# Designing a minibinder against RuvA

The target is RuvA, a subunit of the Holliday junction branch migration complex, from Bacillota.

Target sequence: MYYYLKGTIVEQGENYIVIDVGGIGYQVLVMHPQDFPLFELVLVYVAHIVREDEEYFVGFKDLQEKKVFNQLISVKGIGPRTALTALRGISIDEFIACIQNEDIKRLKKLEGIGPKAASQIILDLKGSLSDFGVISSKTTKKTMNKNQEEAMQGLKVLGFKVKEIEECFERINDDSLTTEEYIRTGLRMLRK

Starting binder sequence: SRRERHLRRIRRLAKILFPVLLDAGGPEIPASVKRRARRRYEAALDAKIRRMLDAAADNADEEERILRALVREIERIIRNLRRANANQ

This is the structural model for those sequences.
């Protein structure tokens, strides 16, 4: 049972990497090979897929990706290769948000995911992904722009909770401010 | 490089947070004192960040910790400036 592989990335393919661990090159199927820079020492979380006719690794940059993948393959009719293909077309955070917001239209656009599969994903996963989704999906009906994302990081390190900051940005209701303006306004609003 | 990207992100936020916190609440500090403090802070900032990054084994996970440490330092600087100006 393999949990991770730690080694040097020696090849990036179209949909895989090769990681050298102690002189052994493991081929690992990944969502985005560019997440694993060539010739760098990295730790890759893996799912070891074993079937009667095939055996392979699927790799992840962090445990959140691995857990989302494992949850997705638990859905009836969705196998590991289908899940990998689908998750290439959407970020993990957006995927979690789609489930929490029951966004069937977005899920249907994923390769290999039809209307029935999209509905089944939402039905099966909405409750089980809530722990991962609390960070991004609970309050996010709309995408934060880059300045808001940067301001979020600044306000978090000042001691405010993510939920408070998101509510603050919703009250501001202005997508055109600079990072500094979001932080200044957020501090003014949140200090009481 | 990865290290330089981390440095740029941390520096950018720290350079924003210093004047924001300096202007936020409490007794007013004269504008000339604020400008001098900001210049001094920014001049030392890159060396501080580089030392903190060099001490971190996992740079991606440490950006938030480094920023929190920098915020604590900023708050100390501001307290000291306010105390000094209250004695004028």

The site is a helical surface near the target's C-terminus. The binder has 88 residues, and every target residue named here is numbered 150 or higher.

In the binder's first helix, L13 rests against the target's Q153 and G154, I16 against T179 and E180, L17 against L158 and I183, V20 against E180 and R184, and L21 against L158. Two salt bridges flank this strip, joining R12 to E150 and D23 to R184. In the third helix, L67 and R68 meet the target's V157, and V71 meets L158.

All structures and binding effects here are computed, not measured. Each design is compared with the baseline, meaning the best design so far.

## A56L

Q: How does predicted affinity respond to A56L?

A: It falls sharply, and the starting design remains the baseline. Position 56 lies in a binder loop, where neither alanine nor the larger leucine keeps in contact with the target. The contacts do not explain the loss.

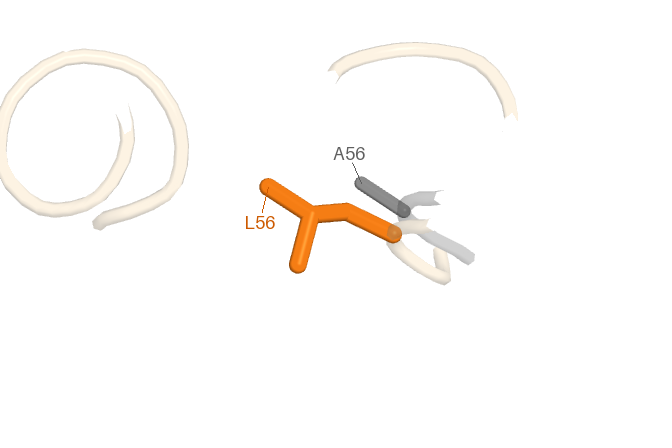
A56L has no target residue near enough to draw; in these close-ups, old side chains are gray, new ones orange and target residues blue. Throughout, dashed lines are the polar contacts of just the one model drawn; the text follows the consensus of the predictions, so the two can differ.

## I74A

Q: Is predicted binding impaired by I74A?

A: No, it is roughly preserved, though the change is not kept. Neither side chain at this third-helix position steadily touches the target, which may be why trimming it is tolerated. Elsewhere, R68 gains a hydrogen bond to the backbone of the target's V157, with no clear net benefit.

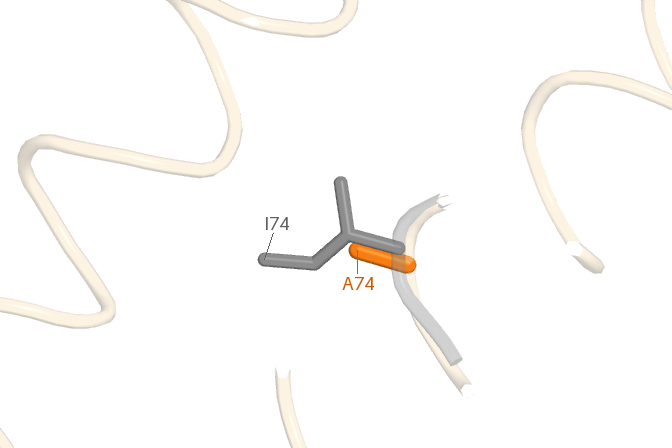
I74A is shown with no target residue in drawing range.

## L13P and L67M

Q: Do L13P and L67M bring stronger predicted binding than the baseline's?

A: No, predicted binding weakens greatly, and both are discarded. In the baseline, L13 lies against the target's Q153 and G154, and L67 against V157. The new design cannot be placed reliably on the target. Proline lacks the backbone hydrogen-bond donor a helix uses, so it plausibly disturbs the first helix, although methionine's part cannot be separated out.

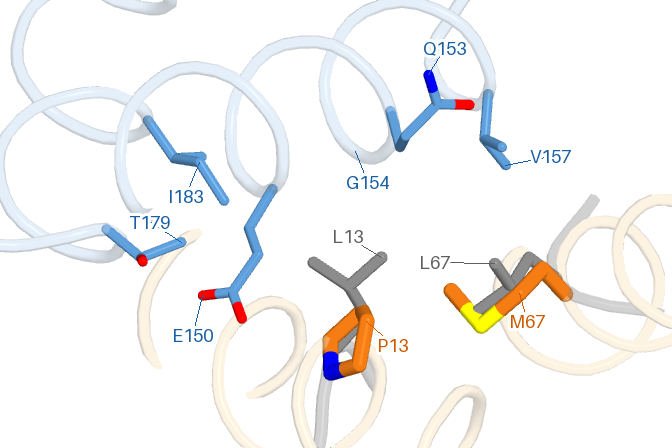
L13P and L67M are shown with target residues including Q153, G154 and V157.

## G26A and E64D

Q: What happens to predicted affinity with G26A and E64D?

A: It rises, and this design becomes the baseline. In the third helix, E64 only grazes the target's K156 and V157, whereas the shorter D64 forms a hydrogen bond with Q153. Loop position 26 has no lasting target contact before or after. Aspartate may place its carboxylate better, and alanine may stiffen the loop, but neither change is tested alone.

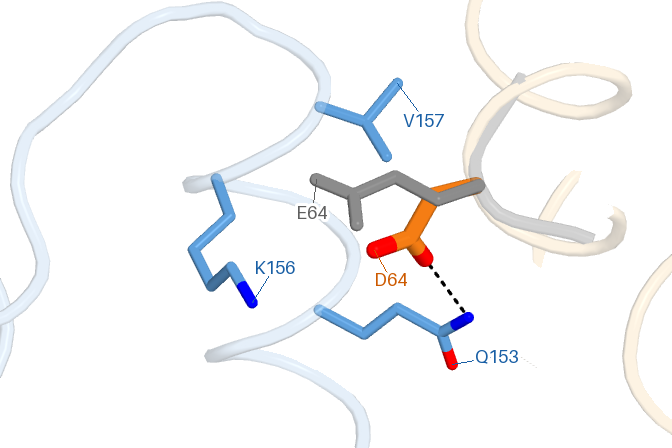
E64D is shown with the target's Q153, K156 and V157.

## G25D

Q: Does G25D impair predicted binding?

A: Not at all; it is enhanced, and D25 joins the baseline. Glycine at the end of the first helix has no steady partner on the target, while aspartate forms a salt bridge with R191. That added charge pair probably explains the gain. Meanwhile, L13 picks up contact with E150, and V20 loses contact with E180.

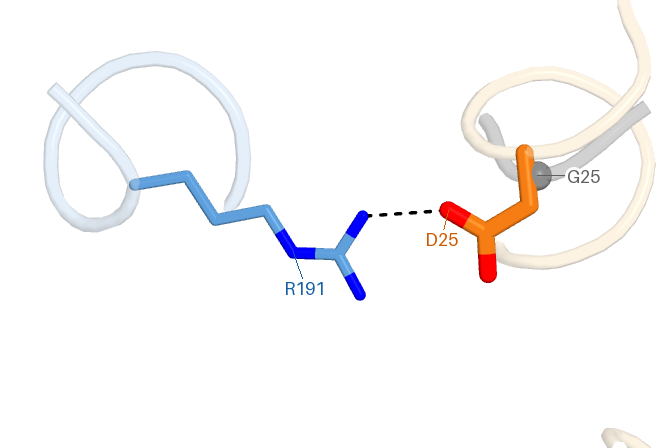
G25D is shown with the target's R191.

## R12Q and V20L

Q: Are R12Q and V20L expected to strengthen binding?

A: No, predicted binding weakens, so the baseline stands. Neutral Q12 replaces arginine's packing and salt bridge at the target's E150 with a hydrogen bond. L20 reaches I183 as well as R184, but D23 loses its salt bridge to R184. R9 gains contact with E150 and a hydrogen bond to Q153. The two lost charge pairs may outweigh these additions.

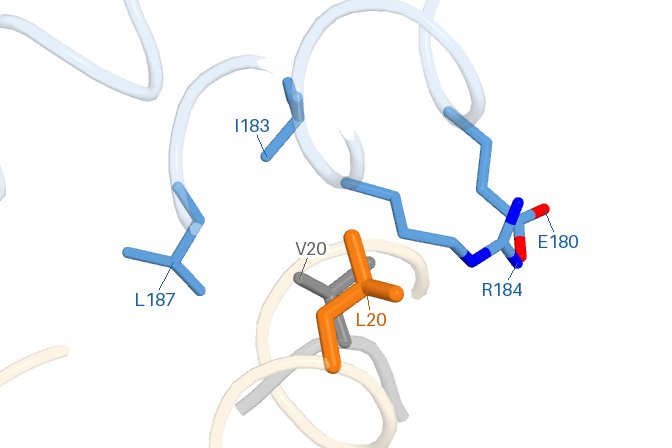
V20L is shown with the target's E180, I183, R184 and L187.

## R5M

Q: How does R5M affect predicted affinity?

A: It holds about steady, and the baseline keeps R5. Neither arginine nor methionine engages the target consistently from this early turn of the first helix, so the charge here appears to matter little.

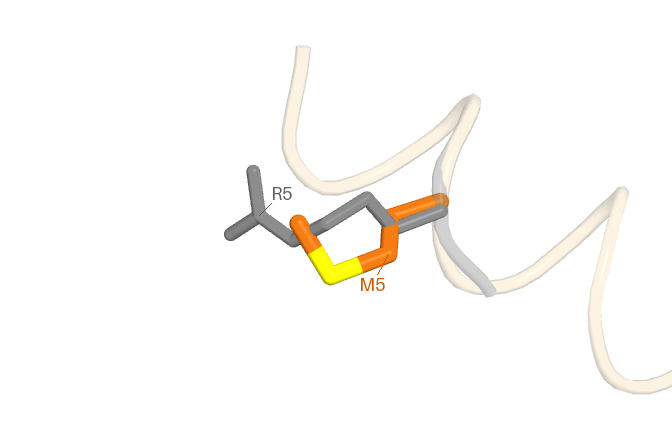
R5M is shown with the old binder laid onto the new pose and no target residue near enough to draw.

## I16F and V71I

Q: Is modelled binding impaired by I16F and V71I?

A: Yes, severely, and neither is kept. F16 retains the target's T179 and E180 and adds I183, while I71 touches V157 and L158 just as valine does. V20 also gains I183, and R12 stops packing against E150. The contacts give no clear reason for so large a loss, though one or both bulkier side chains may crowd the interface.

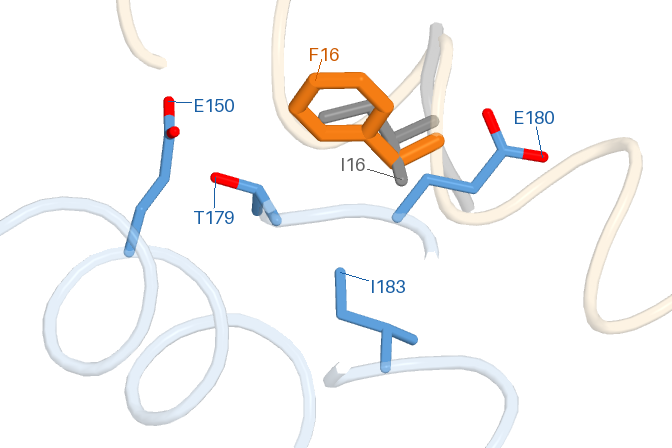
I16F is shown with the target's E150, T179, E180 and I183.

## L17Y and V20E

Q: Do L17Y and V20E give stronger computed binding than the baseline's?

A: No, it is far weaker, and both are dropped. In the baseline, L17 sits against the target's hydrophobic L158 and I183, and V20 against R184. The new design has no dependable bound arrangement. A large tyrosine and a charged glutamate may suit this nonpolar strip poorly, even with the positive R184 nearby, but their separate effects are unknown.

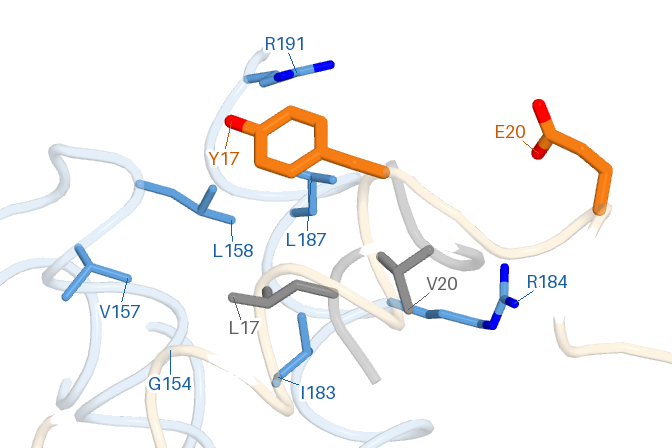
L17Y and V20E are laid onto the earlier design's pose, with target residues including L158, I183 and R184.

## E63K and D64E

Q: Which way does predicted affinity move with E63K and D64E?

A: It falls, so E63 and D64 stay. Both of these third-helix carboxylates form hydrogen bonds with the target's Q153. After the changes, K63 merely brushes Q153, E64 returns to grazing K156 and V157, and L67 loses its contact with Q153. Loosening this cluster around the glutamine is a likely cause.

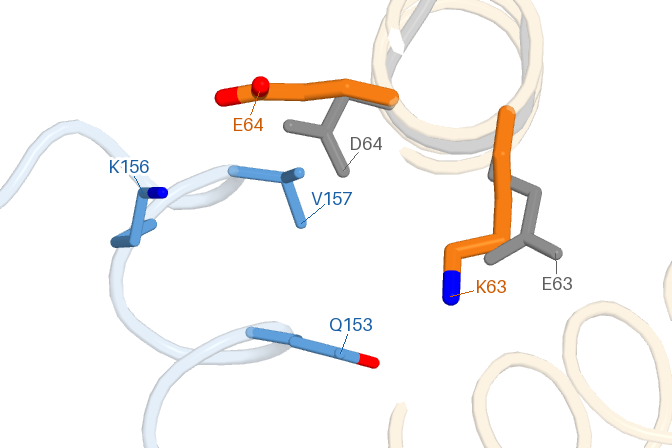
E63K and D64E are shown with the target's Q153, K156 and V157.

## P19A and R65Q

Q: Do P19A and R65Q impair predicted binding?

A: No, it is enhanced, and both enter the baseline. P19 lightly touches the target's R184, and A19 lightly touches E180 and R184. Position 65, in the third helix, has no steady target contact either way.

Along the first helix, R9 gains a hydrogen bond to Q153, L17 reaches G154 and V20 reaches I183, while R12 loses its packing against E150. Removing proline may let this helix settle better, though R65Q could also contribute.

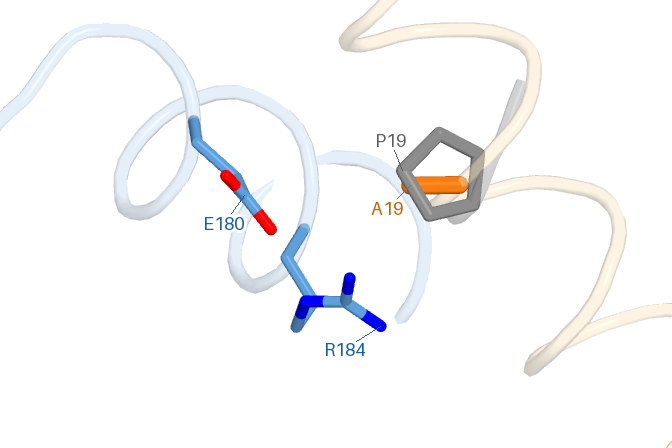
P19A is shown with the target's E180 and R184, the old binder laid onto the new pose.

## I16Q and E63K

Q: Do I16Q and E63K bring about stronger predicted binding?

A: No, it weakens greatly, and the baseline stands. I16 contacts the target's T179 and E180, whereas polar Q16 keeps only T179. K63 retains a hydrogen bond to Q153 and also packs against it. L13 gains G154, but R9 loses its bond to Q153. Since position 63 stays engaged, poorer nonpolar packing at 16 is a plausible cause, although the charge reversal may also matter.

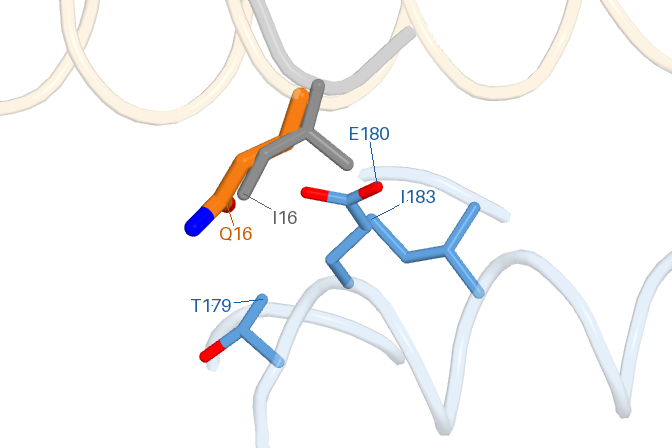
I16Q is shown with the target's T179, E180 and I183.

## L13I

Q: What does L13I do to predicted affinity?

A: It stays about level, and L13 is retained. Both side chains lie against the target's E150 and Q153, suggesting that this position accepts a differently branched hydrophobic residue of the same size.

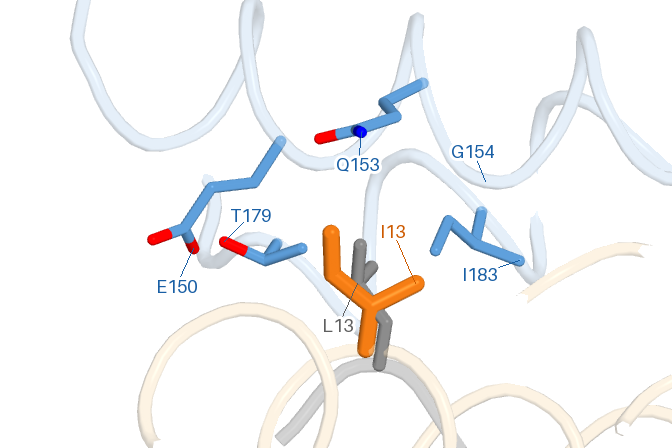
L13I is shown with target residues including E150, Q153 and G154.

## L17F and V20W

Q: Is predicted binding impaired by L17F and V20W?

A: Yes, heavily, and both are discarded. In the baseline, L17 fits against the target's G154, L158 and I183, and V20 against I183 and R184. With the two aromatic rings, the binder's placement becomes uncertain. Both replacements are hydrophobic, so size or shape is the likelier problem.

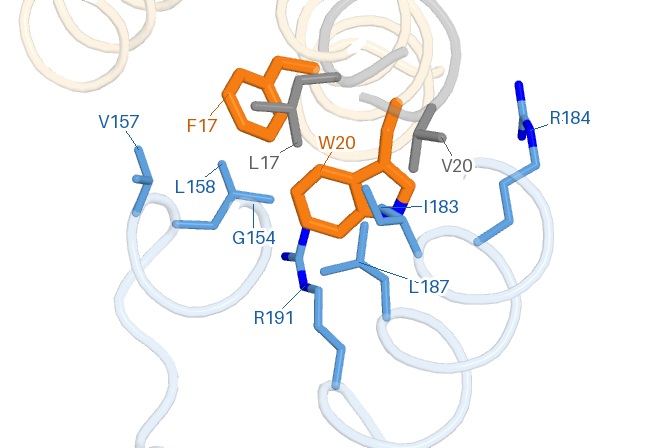
L17F and V20W are shown with target residues including G154, L158, I183 and R184.

## L13P and V71I

Q: Are L13P and V71I predicted to strengthen binding beyond the baseline's?

A: No, predicted binding is much weaker, and neither is kept. L13 rests against the target's E150 and Q153, but P13 only skims Q153. R9 and E63 both lose their hydrogen bonds to Q153. I71 keeps valine's contact with L158 and adds V157. Helix distortion by proline is again a reasonable inference, though V71I may share responsibility.

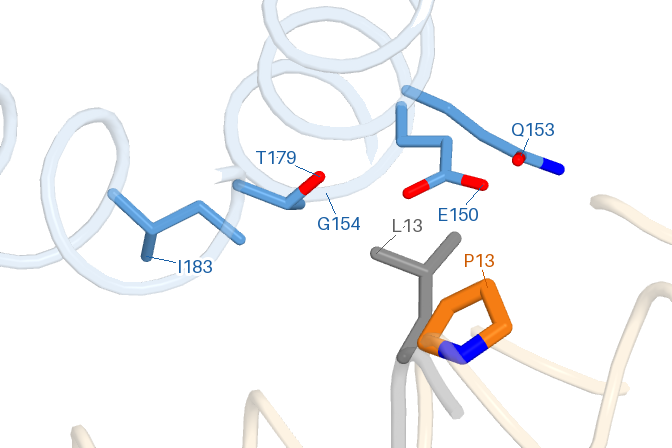
L13P is shown with target residues including E150, Q153 and G154.

## The final design

The best design carries P19A, G25D, G26A, E64D and R65Q. Its predicted binding is far better than the starting design's, and its interface is modelled with confidence.

Final binder sequence: SRRERHLRRIRRLAKILFAVLLDADAPEIPASVKRRARRRYEAALDAKIRRMLDAAADNADEEDQILRALVREIERIIRNLRRANANQ

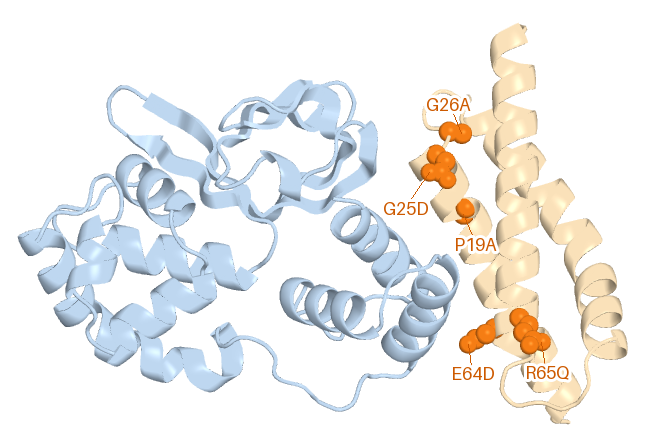
The final complex shows the target in pale blue and the binder in pale orange, with side chains that differ from the start as orange spheres.

## What this target wants from a binder

The predictions favor a core of moderately sized aliphatic side chains. The binder's L13, I16, L17, V20 and L21, together with L67 and V71, cover the surface around the target's G154, V157, L158 and I183. Isoleucine serves about as well as leucine at 13.

Around that core, they favor complementary charges: R12 for the target's E150, D23 for R184 and D25 for R191. Only D25's benefit is isolated by a single change. The target's Q153 takes hydrogen bonds from R9, E63 and D64, and designs with aspartate at 64 fare better than their closest glutamate counterparts.

The predictions disfavor designs with proline in the first helix, aromatic rings at 16, 17 or 20, or polar replacements in the core. Designs carrying K63 or I71, or Q12 with L20, also lose ground. These warnings all come from paired changes, so each residue's share is uncertain. Leucine at loop position 56 is strongly disfavored on its own, even without a steady target contact.